How can a small helical protein hold on to a surface where greasy side chains lie among charged ones? It has to cover the leucines, isoleucine and methionine without stranding nearby polar groups away from water. This was the problem posed by a site on a DUF7344 domain-containing protein from Halobacteria. Every structure and binding effect described here came from computation, with nothing measured.

The target sequence: MTHNEGGFTDLPDSVSDASESILFRSGMARKLDILSESHRRMILLLLKEGTIETQADVKVRSGDQKKEVERALIHTHLPKLDDAGYIEWDRETGEISKGPRFDEIEPLLELIESHSDELPPDWP

The starting minibinder, 92 residues long: MSGEEAERLFRTSHKSSFRLIRLLVRMAEREIKEILASKGSPEEARREYNYLIRALSKFLNSFQLSEGSYEIREELREARREMEERIEELRR

Modelled complex:
């Protein structure tokens, strides 16, 4: 029944009940929730490519709904990405950069991109 | 070029999306196994599994996959059933 090669040690060294629960809930579930909205996906992918510097670089294409989407970016999407640590967002300048935990979600972004031929045409 | 060819290409692309879904489900299973190993509580593992599957479902639905929602539900139902069985086995 051994599941590792003897180099693996037990993980509960950092045992704070609330902290561990939050971490496990914020692990893959948090990442998937973040990626469940197209503009959040777009921001993260642009950051991975190095092709975004400010919130104005996020393209919004819904004509009559453009202002609603731009408001959601400011009031929902950018704060959510920033709170999760995946981006750093300067609310005064609009600058966006990779956050301290970006490397935690990047492997999932890479996995999804490696299957890009399976994604709908309007992806991200 | 014909509409038949376009439909065939679309169906092939749709079937390929199953590979990503299966990989994501396997990653979710692995994370639940690690949670269970660290906590030892089947009840906590079940709650975190349900939370994870709900997030996975929301993510997959955000693709705006047309009638792929049936296939997503089938994959998630199978993943849930398998995880339930594994959780029960680990309680022994």
């Amino acid at each position: 029944m051994t599941h590792n090669e003897g180099g693996f040690t037990d993980l509960p060294d950092s045992v704070s009940d609330a902290s561990e629960s939050i971490l496990f809930r914020s692990g893959m579930a948090r990442k998937l929730d973040i990626l469940s909205e197209s503009h959040r996906r777009m921001i993260l992918l642009l950051l991975k490519e190095g092709t975004i510097e400010t919130q104005a670089d996020v393209k919004v294409r819904s004509g009559d709904q453009k202002k609603e989407v731009e408001r959601a970016l400011i009031h929902t999407h950018l704060p959510k990405l920033d709170d999760a640590g995946y981006i750093e967002w300067d609310r005064e300048t609009g600058e966006i950069s990779k956050g301290p935990r970006f490397d935690e979600i990047e492997p999932l972004l890479e996995l999804i991109e490696s299957h890009s031929d399976e994604l709908p045409p309007d992806w991200p | 070029m014909s509409g038949e060819e376009a439909e065939r290409l679309f169906r092939t692309s749709h079937k390929s999306s199953f590979r990503l879904i299966r990989l994501l489900v396997r990653m979710a299973e692995r994370e639940i196994k690690e949670i269970l190993a660290s906590k030892g509580s089947p009840e906590e593992a079940r709650r975190e599994y349900n939370y994870l599957i709900r997030a996975l479902s929301k993510f997959l639905n955000s693709f705006q996959l047309s009638e792929g929602s049936y296939e997503i539900r089938e994959e998630l139902r199978e993943a849930r059933r398998e995880m339930e069985e594994r959780i029960e086995e680990l309680r022994r």

The binder met the target mainly through its helices 2 and 3. Each mutant was built on the best design so far, called the reference, and compared with it.

The first swap was E31T, in helix 2, where Glu31 hydrogen-bonded to the backbone of target Met28. The model said it left the interface about as strong. The binder shifted, and the shorter threonine only grazed target Phe24 and Met28, so the hydrogen bond seemed dispensable.

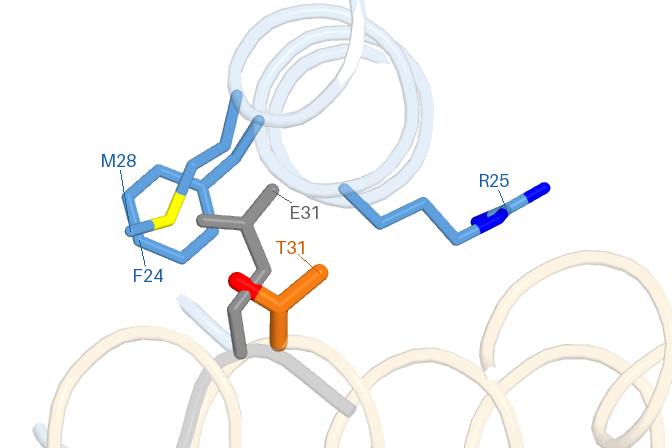
E31T near target Phe24, Arg25 and Met28, with the old binder overlaid on the new pose, the old side chain gray, the new one orange and target residues blue. Here and below, any dashes link polar atoms that lie close in one sampled model; a bond that most other predictions lack is treated as absent in the text.

R73E reversed a charge in helix 4, where Arg73 had no lasting contact with the target. With this swap, predicted affinity stayed about where it was. The pose moved, but the glutamate found no partner either, which probably explained the indifference.

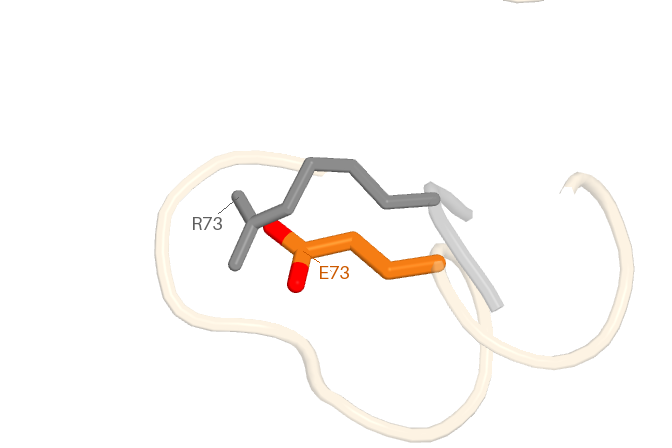
R73E, with the old binder overlaid on the new pose and no target residue near enough to draw.

L20P put proline into helix 2, where Leu20 rested against target Ile112 and His115 and made a backbone hydrogen bond to Glu118. Computed binding stayed roughly put. Proline lost that bond but touched all three residues and Leu119. Binder Phe18 gained a backbone bond to target Glu118 and contacts with Leu119 and Pro120, perhaps offsetting the lost bond and a few contacts lost elsewhere.

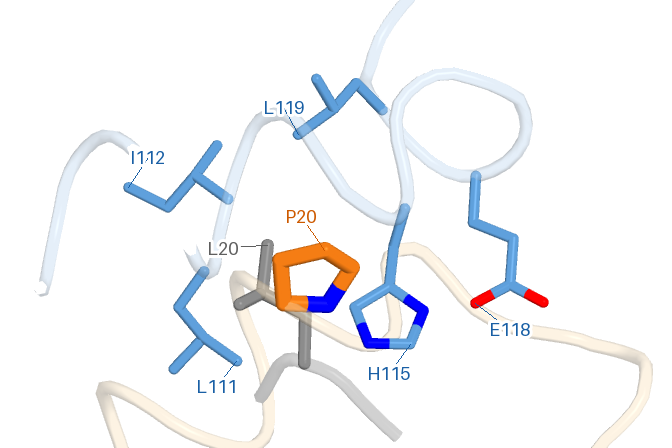
L20P beside target Leu111, Ile112, His115, Glu118 and Leu119.

A28R replaced a helix 2 alanine that just brushed target Met28. Predicted binding worsened. The arginine made no stable contact, the binder moved, and its Ser17, Leu24 and Phe59 lost their contacts with target Glu118, Met28 and Ser36, respectively. A long, charged side chain probably fitted poorly beside the nonpolar methionine.

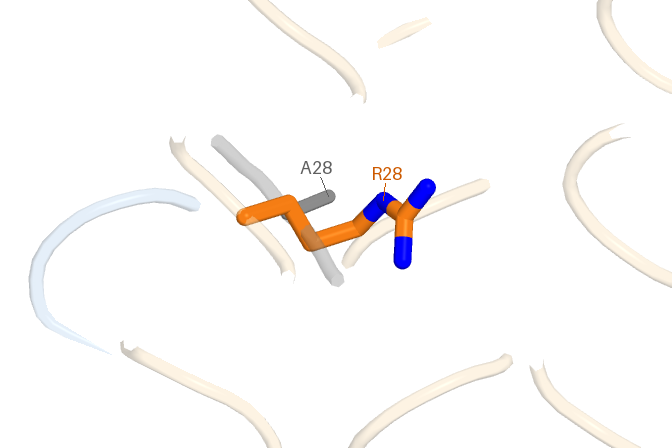
A28R, with the old binder overlaid on the new pose and no target residue within drawing range.

K58E changed a helix 3 lysine that formed a salt bridge with target Asp33, leaned on Ser36 and lay near the like charge of Lys80. In this mutant, the modelled association was about as strong as in the reference. The pose shifted and the glutamate merely skimmed target Ser36. Losing an attraction and a repulsion together may have evened out.

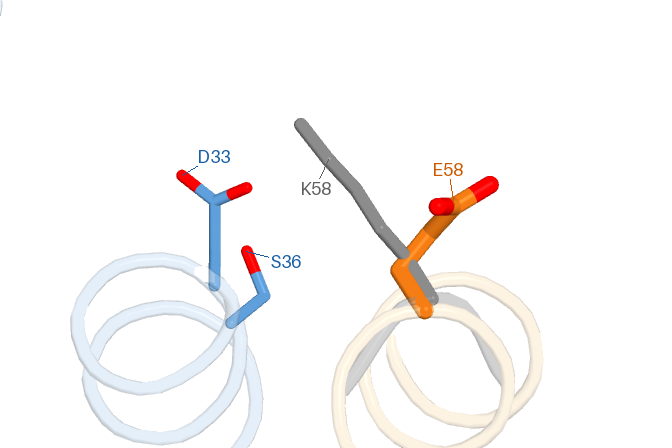
K58E with target Asp33 and Ser36.

G40L/E75L placed leucines in a loop and in helix 4, where neither old residue held a contact with the target. Predicted engagement improved, and this mutant became the reference. Neither leucine made a steady contact, but the binder resettled: its Ala28 now lay against target Met28, while its Ser17 eased away from Glu118. The effect appeared indirect, and neither swap could be credited alone.

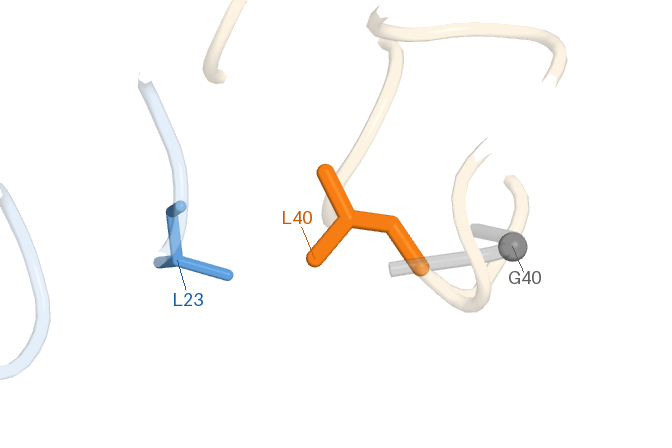
G40L near target Leu23.

L23W/F63K altered both contact helices. Binder Leu23 lightly touched target Leu111 and His115, while Phe63 lay against target Arg41, Pro120 and Trp123. The model said the pair greatly weakened the interface. The tryptophan reached target Leu111 and Trp123, but the lysine held nothing. As the pose shifted, binder Leu20 lost its backbone bond and Ser62 lost hold of target Ser36 and Arg41. Added bulk at 23, a positive charge at 63 near the target's arginine, or both could have been responsible.

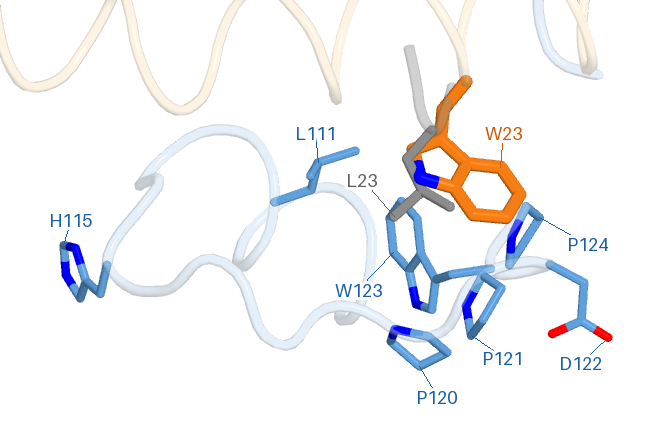
L23W among target Leu111, His115 and the stretch from Pro120 to Pro124.

R54A trimmed a helix 3 arginine that had no regular partner on the target. With the alanine, expected affinity hardly moved. It made no contact either, suggesting that this side chain contributed little to the interface.

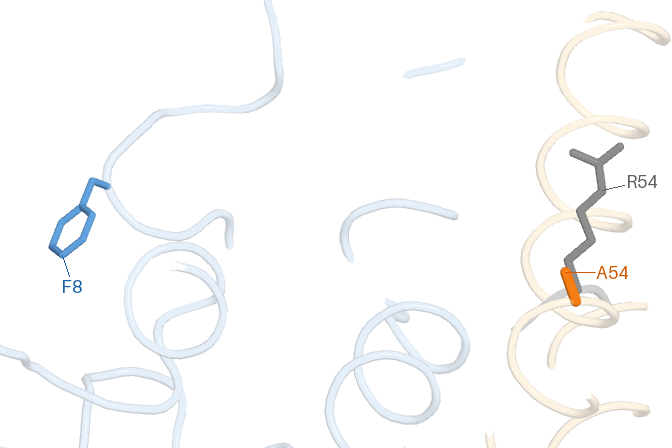
R54A near target Phe8.

L52V shortened a helix 3 leucine that covered target Met28 and Ala29. Computed binding stayed level. Valine kept only Ala29, and binder Ala28 also lost the methionine. Binder Glu31, however, gained contact with target Gly27 and a hydrogen bond to the Ala29 backbone, which may have compensated.

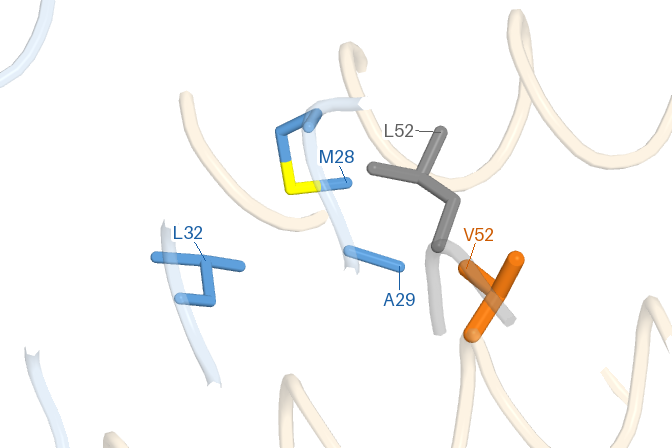
L52V facing target Met28, Ala29 and Leu32.

Y51F removed the hydroxyl from a helix 3 tyrosine that sat against target Phe8 and Ala29. Predicted binding held. In a shifted pose, the ring touched target Ala29, Arg30 and Asp33, so the hydroxyl appeared unnecessary.

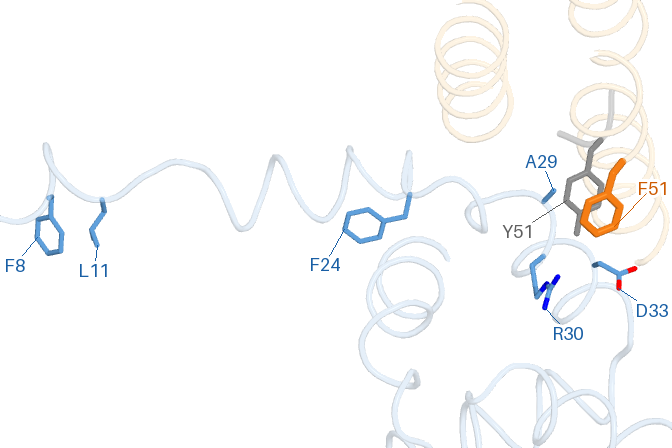
Y51F surrounded by target Phe8, Phe24, Ala29, Arg30 and Asp33.

E48V/F63A changed two helix 3 residues: Glu48, which contacted target Leu23, and Phe63, which met target Arg41, Pro120 and Trp123. In this mutant, modelled binding roughly matched the reference. The valine barely reached Leu23 and the alanine kept only Trp123. Binder Phe59 also picked up that tryptophan, perhaps making up for the missing ring, though the paired swaps blurred the reading.

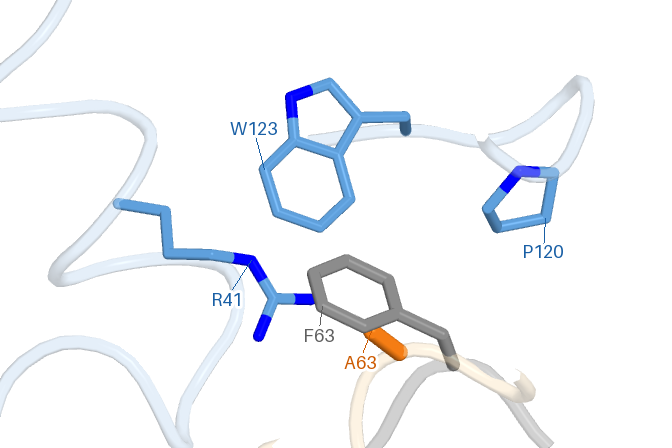
F63A with target Arg41, Pro120 and Trp123.

S17L enlarged a loop serine that only grazed target Glu118. Target engagement was predicted to fall. The leucine made just glancing contact with target Glu118 and Leu119, while binder Leu20 lost its backbone bond and Ala28 left target Met28. The larger residue may have disturbed the approach to helix 2 without burying enough surface in return.

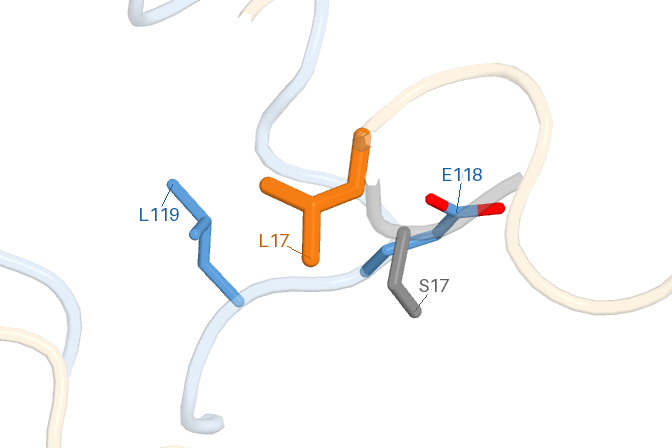
S17L next to target Glu118 and Leu119.

F63V, made alone, exchanged the ring lying on target Arg41, Pro120 and Trp123 for a small branched side chain. The model said it strengthened the interface, and the mutant became the reference, keeping G40L/E75L. Valine nestled against target Leu119 and Trp123, and the shifted pose brought binder Ile35 onto target Phe24. It plausibly allowed a closer fit than phenylalanine while offering more nonpolar surface than alanine.

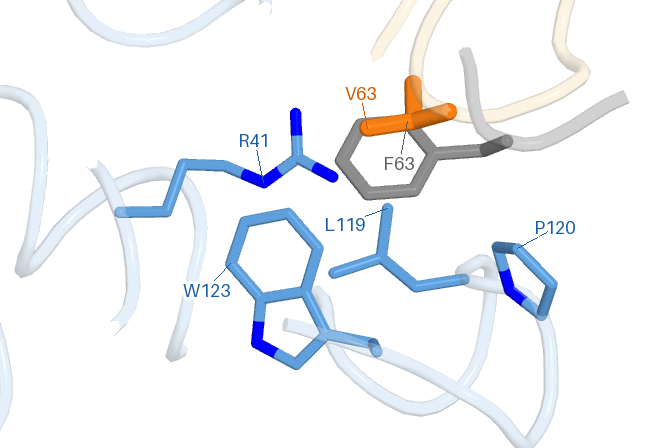
F63V amid target Arg41, Leu119, Pro120 and Trp123.

L20A cut back the leucine that contacted target Ile112 and His115 and bonded through its backbone to Glu118. With this swap, predicted affinity fell sharply. The pose moved, and alanine kept only His115, although binder Phe59 gained target Ser36. Proline had also given up the backbone bond, but it still covered Ile112 and came with new contacts from binder Phe18. Alanine probably left too little packing to compensate.

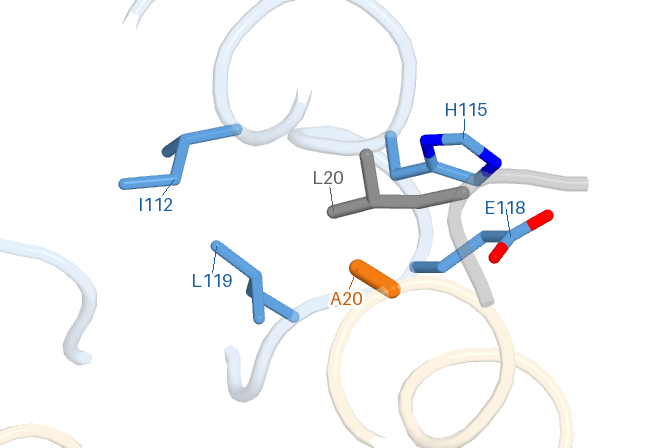
L20A opposite target Ile112, His115, Glu118 and Leu119.

R47K/F59Y changed helix 3 at Arg47, which had no settled contact, and at Phe59, which lay on target Leu32, Leu35 and Ile112. Computed binding went down. The lysine remained unengaged and the tyrosine kept the same partners, so the contacts did not explain the drop. Burying a hydroxyl among nonpolar side chains can be costly, but neither swap was tested alone.

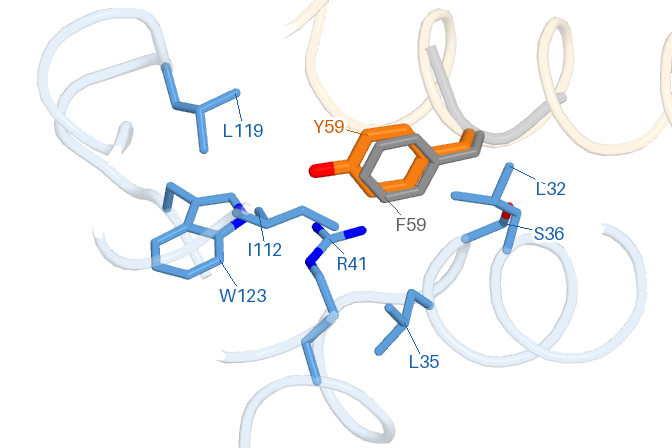
F59Y with target Leu32, Leu35, Ile112 and neighbouring residues.

V63P put proline at the end of helix 3, where valine touched target Leu119 and Trp123. Predicted binding worsened greatly. Proline made no lasting contact and the binder shifted, pulling its Ile35 off target Phe24 and its Ser62 off Ser36, though a few new contacts formed elsewhere. Proline cannot donate a backbone hydrogen bond and may have distorted the helix end.

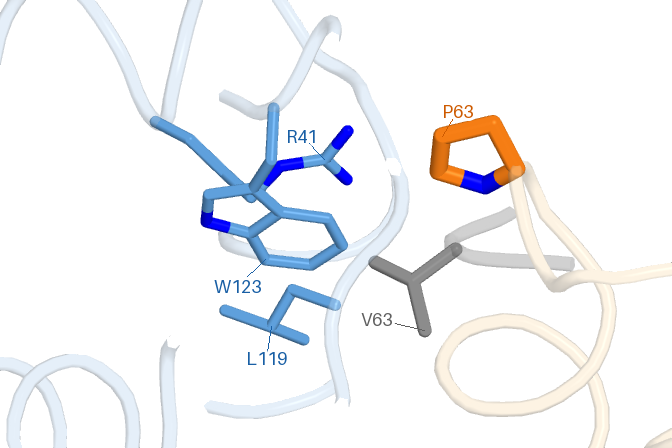
V63P near target Arg41, Leu119 and Trp123.

The best design overall was G40L/E75L/F63V, which had a confidently modelled interface and was predicted to bind better than the starting design.

Its sequence: MSGEEAERLFRTSHKSSFRLIRLLVRMAEREIKEILASKLSPEEARREYNYLIRALSKFLNSVQLSEGSYEIRELLREARREMEERIEELRR

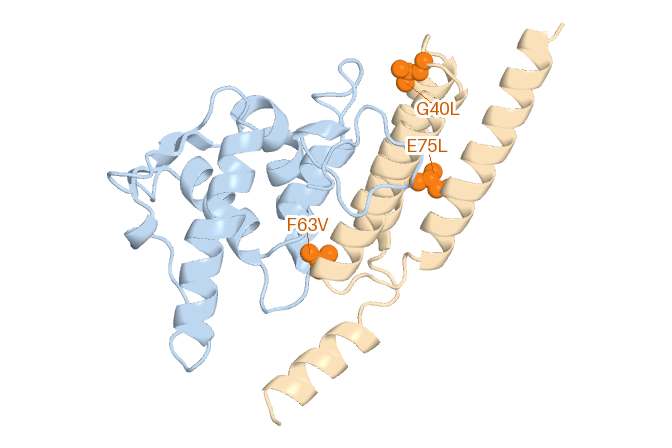
The final complex, with the target pale blue, the binder pale orange and side chains that differ from the start as orange spheres.

For this target, the predictions favored a nonpolar core supplied by two helices. Binder position 20 needed enough side chain to cover target Ile112 and His115, with leucine or proline serving. Position 63 did best with compact, nonpolar valine against target Leu119 and Trp123. Phenylalanine at 59, over target Leu32, Leu35 and Ile112, remained the safer choice. Binder Leu24, Met27, Ala28 and Leu52 gathered around target Met28, while the leucines at 40 and 75 helped as a pair without steady target contact.

Polar links lined this core, including binder Arg19 with target Asp117 and Glu118 and binder Ser62 with target Arg41, though neither position was varied. Those made by binder Glu31 and Lys58 appeared replaceable. The predictions argued against alanine at 20, proline at 63, arginine at 28 and leucine at 17, and against the combinations L23W/F63K and R47K/F59Y.